The target was a rhodanese-like domain-containing protein from Actinomycetota.

Target sequence: MPSIFDSDDIEVSPEQTAKALTDGSAQVIDVREQYEWDAGRIEGTTHIELERLAANAATIDRDKPVIFHCRLGARSAMAAQAFRASGYDAYSMAGGIQLWDDQRRPLIPENGTVADH

Starting nanobody, numbered sequentially along the chain: QLQLVETGGGLVKPGGSLRLSCVVSGFTSSYSLMAWVRQAPGKELEWVSSIIWGDGTTYYEDSVKGRFTISTDNAKNTLYLQMSSLKPEDTAVYYCARMNILFLRSVEGIDHWGQGTQVTVSS

Nothing here was measured; every structure and every effect on binding is a prediction.

The first variant combined S32G, I52V, D55S and T57K in the nanobody and was predicted to bind worse than the start. The first substitution lay in the CDR1 loop and the others in CDR2. Neither design settled reliably on the target, so no contacts could explain the difference.

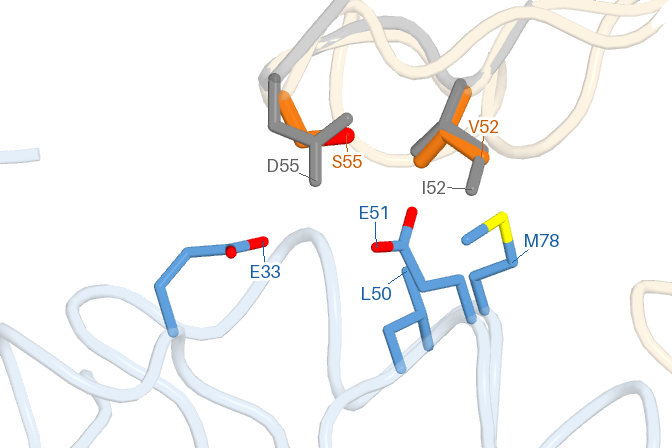
D55S and I52V with target Glu33, Leu50, Glu51 and Met78, the old binder laid onto the new pose, with old side chains gray, new ones orange and target residues blue. The close-ups each come from a single predicted structure, whose polar contacts are dashed; a bond that most other predictions lack is treated as absent in the text.

Pairing I52W in CDR2 with I101V in CDR3 was predicted to diminish binding relative to the start. One isoleucine became a bulky aromatic residue and the other lost a carbon. The nanobody's placement remained uncertain, leaving the cause open.

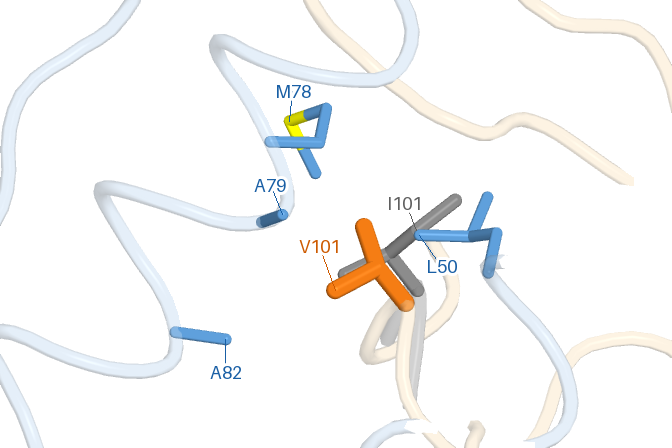
I101V with target Leu50, Met78, Ala79 and Ala82.

With Y31V and L102W, predicted affinity fell below that of the starting design. CDR1 gave up an aromatic ring while CDR3 gained a large one, but there was no dependable model of the complex in which to judge either change.

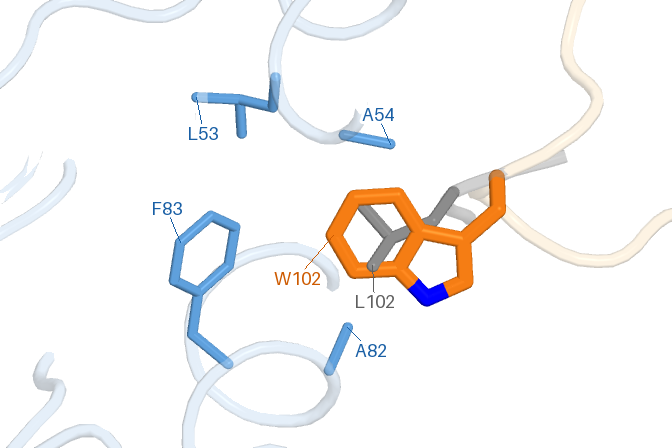
L102W with target Leu53, Ala54, Ala82 and Phe83.

The variant carrying I52F and L104R was a poorer predicted binder than the start. It put a ring into CDR2 and a positive charge in place of a hydrophobic CDR3 side chain. Again, no contacts could be assigned.

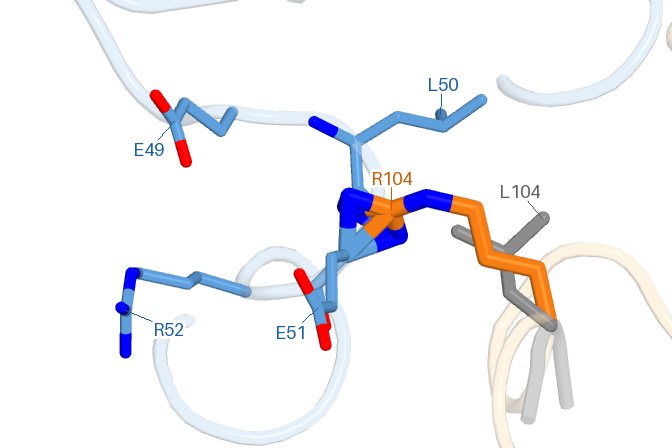
L104R with target Glu49, Leu50, Glu51 and Arg52.

S32F with I101V was predicted to be harmless, leaving the design about level with the start. This variant did adopt a defined position: its Val101 rested against target Leu50 and Met78, and its Phe32 grazed Met78. A small hydrophobic side chain suited those nonpolar partners, but with no overall gain, the starting nanobody remained the best design so far.

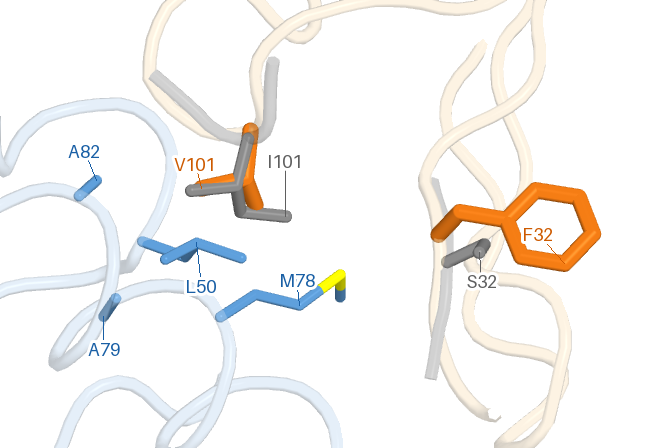
I101V and S32F with target Leu50, Met78, Ala79 and Ala82.

Together, L33M, I52Y, I101L and L102W were predicted to be harmful to the starting design. They reshaped hydrophobic side chains in all three loops without producing a well-defined complex. Tryptophan, phenylalanine and tyrosine at binder position 52 had now each appeared in a losing variant, which suggested limited room there, although none had been tried alone.

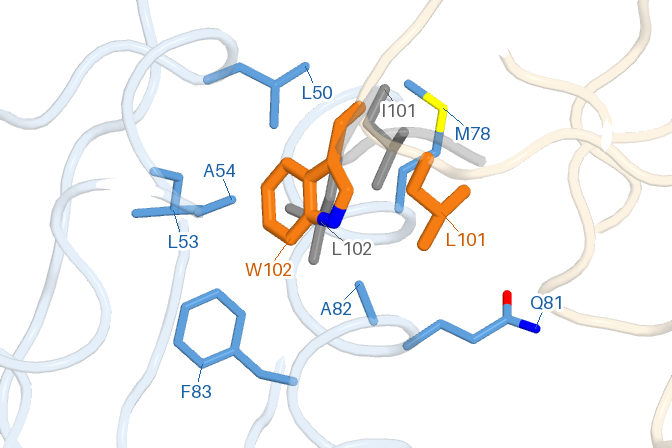
L102W and I101L with target Leu50, Leu53, Ala54, Met78, Gln81, Ala82 and Phe83.

Next came Y31F, L33E, N100D and R105E, a combination predicted to bind worse than the start. It removed a hydroxyl and added three acidic side chains across CDR1 and CDR3. Extra negative charge may have been unwelcome on an already acidic target, but no reliable structure supported that reading.

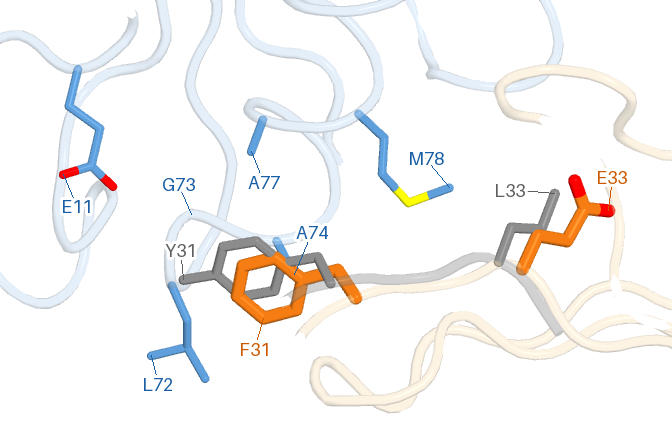
Y31F and L33E with target Glu11, Leu72, Gly73, Ala74, Ala77 and Met78.

When Y31F was paired with L102Y on the starting design, predicted affinity fell. A CDR1 ring lost its hydroxyl and a CDR3 leucine became larger and aromatic. The binding position was unresolved before and after, so the loss went unexplained.

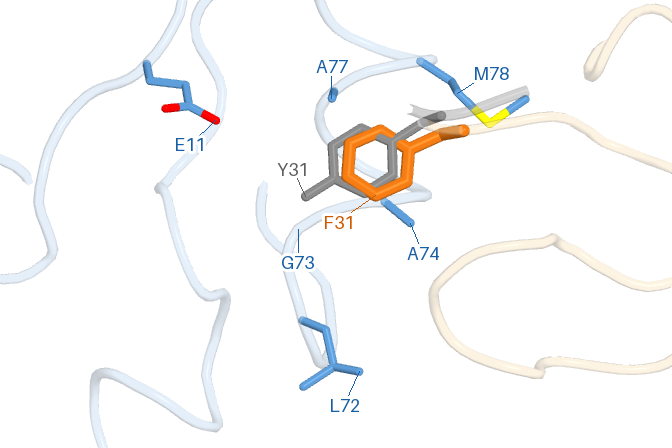
Y31F with target Glu11, Leu72, Gly73, Ala74, Ala77 and Met78.

I52V with N100H was predicted to boost binding over the start. The nanobody now took up a clear position, with Val52 of CDR2 lying against target Arg75 and His100 of CDR3 just reaching target Ala82. Compact valine plausibly fitted beside the nonpolar stretch of the arginine side chain. However, I52V had also appeared in the first, poorer variant, and N100H was not tried alone, so the credit belonged to the pair. Both were kept, making this the best design so far.

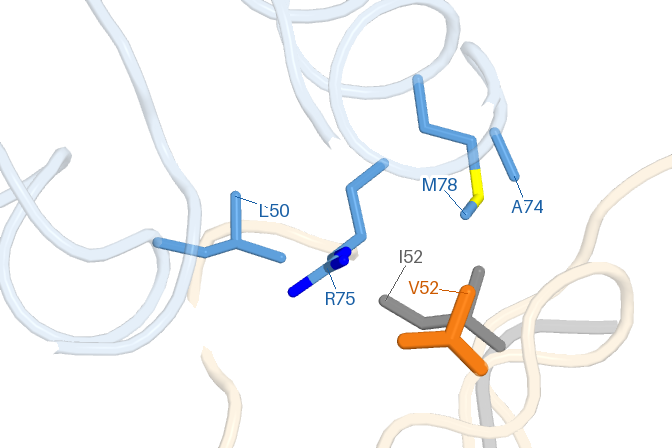
I52V with target Leu50, Ala74, Arg75 and Met78.

Adding S32Y and T58A to that design left predicted binding essentially unchanged. In CDR1, Tyr32 only brushed target Met78, just as the much smaller serine had. Position 58 in CDR2 made no lasting contact with the target as either threonine or alanine. Both positions appeared peripheral, and the variant was set aside.

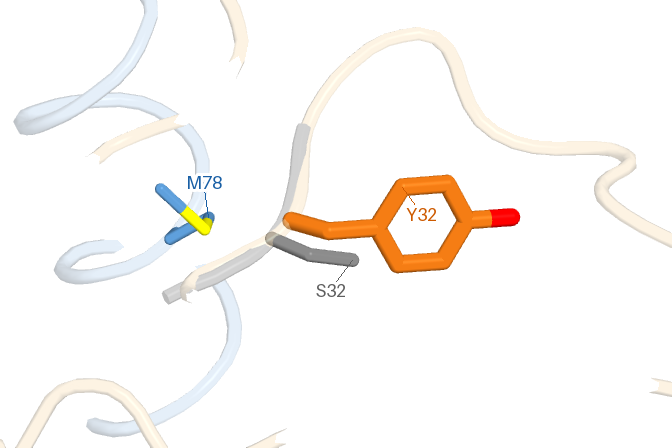
S32Y with target Met78.

S32Y and T58A were then combined with I101V and I110V, and predicted affinity rose above that of the best design so far. In CDR3, Val101 kept the packing that isoleucine had made against target Leu50 and Met78, while position 110 had no persistent target partner before or after. Positions 32 and 58 behaved as in the previous variant, and binder Tyr59 lost its packing against target Glu33.

Since S32Y and T58A had been neutral together, the gain probably involved one or both valines. The contacts did not explain it, and I101V had earlier appeared in both a poorer and an unchanged variant. All four substitutions were carried forward.

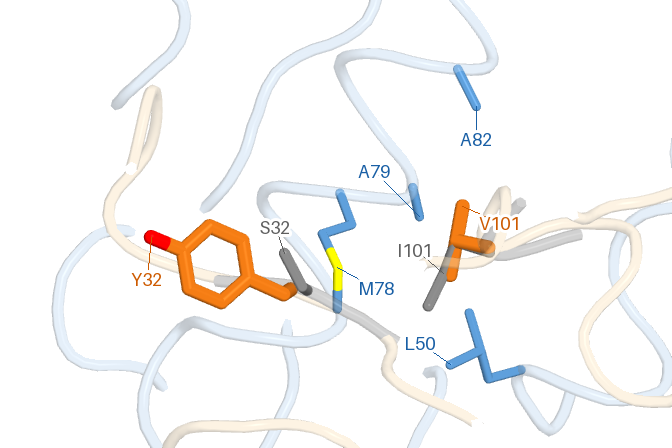
I101V and S32Y with target Leu50, Met78, Ala79 and Ala82.

Y31F with L102I gave a far poorer predicted binder than the new best design. Binder Tyr31 had lain across target Gly73, Ala74, Ala77 and Met78, and binder Leu102 had nestled against target Leu53, Ala82 and Phe83. After the substitutions, the nanobody could no longer be placed with any certainty. Both changes were conservative, one removing a hydroxyl and the other moving a branch point toward the backbone. Hydrophobic character alone therefore seemed insufficient at one or both positions.

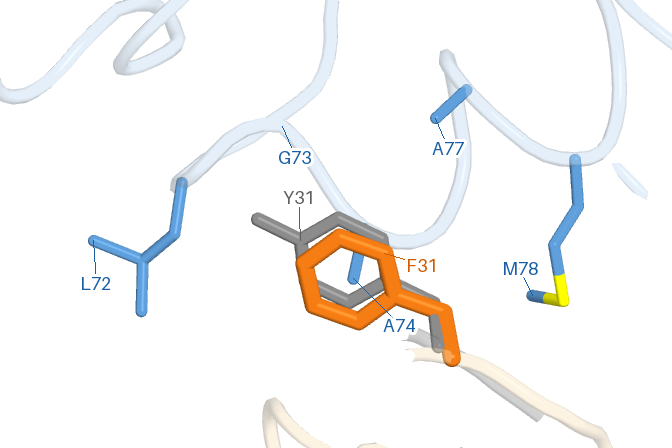
Y31F with target Leu72, Gly73, Ala74, Ala77 and Met78.

The combination of Y31N and L104R was predicted to diminish binding sharply, and the defined complex was lost. The small glycine and alanine residues of the target had offered a surface suited to the broad ring of binder Tyr31, which a short, polar asparagine would struggle to cover. Binder Leu104 had leaned on target Leu50 and Glu51. Arginine might in principle have paired with that glutamate, but both variants containing L104R fared worse, consistent with a need for nonpolar packing there.

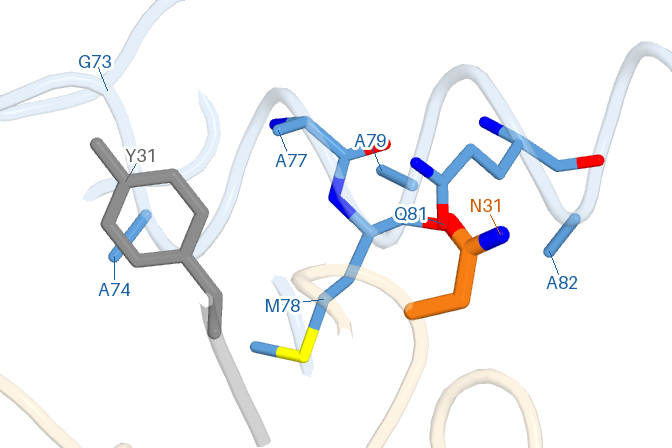
Y31N with target Gly73, Ala74, Ala77, Met78, Ala79, Gln81 and Ala82, the variant laid onto the earlier design's pose.

L33I and M99I together were predicted to be helpful. In CDR1, Leu33 had only skimmed target Met78, whereas Ile33 packed against it, joining binder Tyr31 and Val101 around the same methionine. Position 99 in CDR3 had no consistent target contact in either form, and Tyr31 lost its packing against target Gly73. Closer hydrophobic enclosure of Met78 was a plausible reason for the gain, although an indirect effect of Ile99 on the loop could not be excluded. This variant became the best design so far.

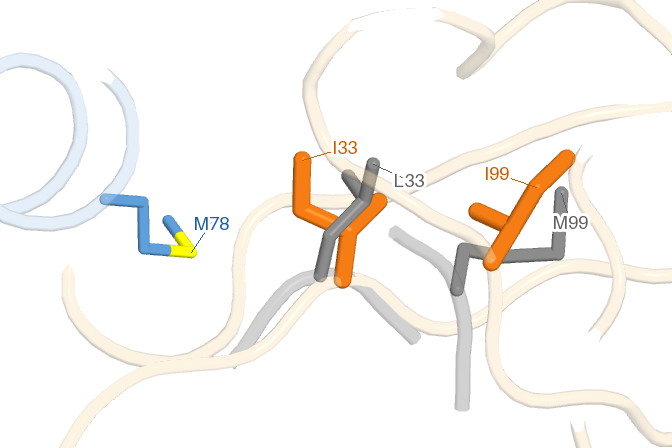
L33I and M99I with target Met78.

With D55S and R105H, predicted affinity fell steeply. Asp55 in CDR2 had formed a salt bridge with target Arg75, made a backbone hydrogen bond to Arg71 and packed against Ala74. Arg105 in CDR3 had lain against target Glu51 and formed a salt bridge with it. The variant had no reliable binding position. Neutral serine and a shorter, mostly uncharged histidine would be poor replacements in those charge pairs, which probably explained the loss, though their separate shares were unknown.

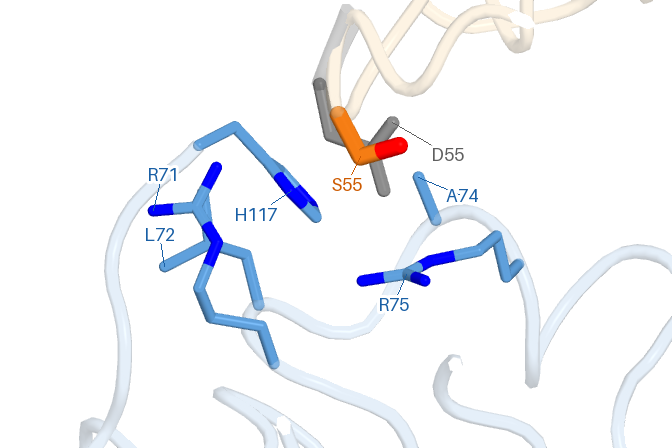
D55S with target Arg71, Leu72, Ala74, Arg75 and His117, the variant laid onto the earlier design's pose.

A variant bearing V52T, Y59F, L102K and L104V was predicted to bind far worse than the best design so far, and its placement became uncertain. In CDR2, Val52 had packed against target Arg75, while Tyr59 had contacted target Glu33 and Glu51 and hydrogen-bonded to Glu33. Threonine added polarity at the first site, and phenylalanine removed the likely hydrogen-bonding group at the second. In CDR3, lysine introduced a charge where Leu102 had met target Leu53, Ala82 and Phe83, and valine shortened the side chain that had reached target Leu50 and Glu51. Any of the four could have contributed.

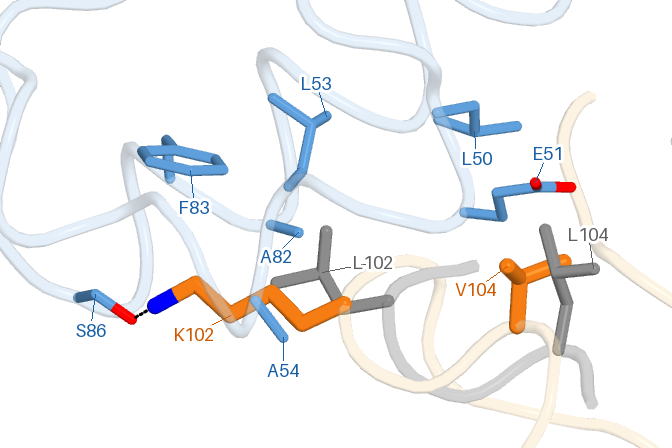
L102K and L104V with target Leu50, Glu51, Leu53, Ala54, Ala82, Phe83 and Ser86.

Y31L with L102N was predicted to be very harmful, leaving no trustworthy arrangement of the two proteins. Leucine lacked the flat ring that had covered target Ala74, Ala77 and Met78. Asparagine, though close to leucine in size, offered a polar amide to the hydrophobic patch of target Leu53, Ala82 and Phe83. Either mismatch might have been enough, and neither substitution was kept.

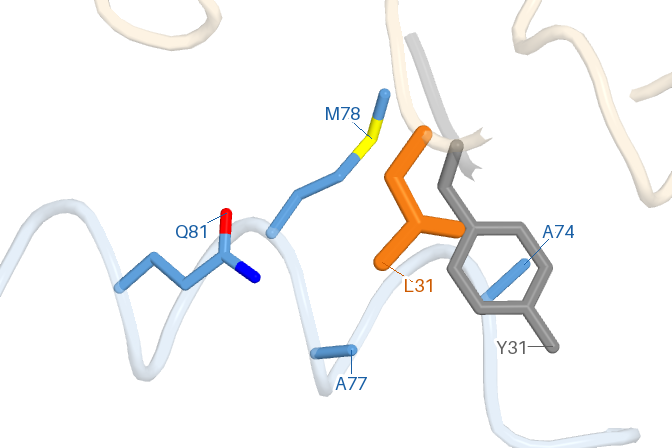
Y31L with target Ala74, Ala77, Met78 and Gln81.

S30K with F103L produced a better predicted binder than the best design so far, and both were retained. Position 30 in CDR1 made no sustained target contact as serine or lysine. In CDR3, Phe103 had glanced off target Ala54, and leucine gave up even that contact. The contacts thus offered no explanation; longer-range attraction between lysine and the acidic target, or a change in loop shape, remained conjecture.

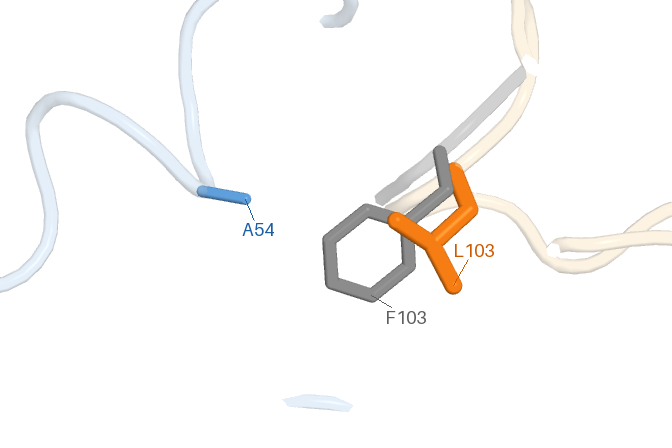
F103L with target Ala54.

That variant was the best design overall: QLQLVETGGGLVKPGGSLRLSCVVSGFTSKYYIMAWVRQAPGKELEWVSSIVWGDGTAYYEDSVKGRFTISTDNAKNTLYLQMSSLKPEDTAVYYCARIHVLLLRSVEGVDHWGQGTQVTVSS

It carried S30K, S32Y, L33I, I52V, T58A, M99I, N100H, I101V, F103L and I110V. It was predicted to bind far better than the starting nanobody, although its modelled interface was only moderately certain.

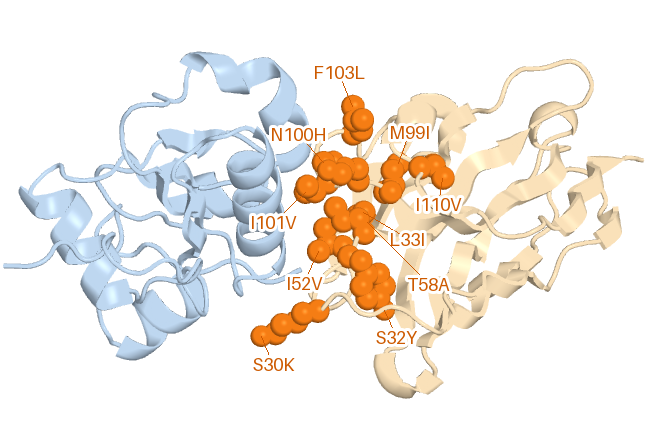
The whole final complex, with the target pale blue, the binder pale orange and the side chains that differ from the start as orange spheres.

The predictions favored a binder that fitted hydrophobic side chains against the target's helices. Binder Tyr31, Ile33 and Val101 surrounded target Met78, with the tyrosine also covering target Ala74 and Ala77 and the valine reaching target Leu50. Binder Leu102 occupied the patch formed by target Leu53, Ala54, Ala82 and Phe83, and binder Leu104 lay against target Leu50 and Glu51. The preferred pattern was therefore tyrosine at 31, compact branched side chains at 33 and 101, and leucine at 102 and 104.

Beside that core, the predictions favored complementary charges and hydrogen bonds. Target Arg75 was held by a small hydrophobic Val52, a salt bridge from Asp55 and a hydrogen bond from Thr57, all in CDR2. Binder Asp55 also made a backbone hydrogen bond to target Arg71, while binder Thr57 and Tyr59 hydrogen-bonded to target His117 and Glu33, respectively. Binder Arg105 supplied the positive partner for target Glu51.

The predictions disfavored every variant that replaced binder Tyr31, Leu102 or Leu104, even conservatively, or that put an aromatic residue or threonine at position 52. The same held for variants that removed the charges of Asp55 or Arg105 or the hydroxyls of Thr57 or Tyr59. Because substitutions always came in groups, these cautions rested on combined effects, with the most repeated support for keeping Tyr31 and Leu102.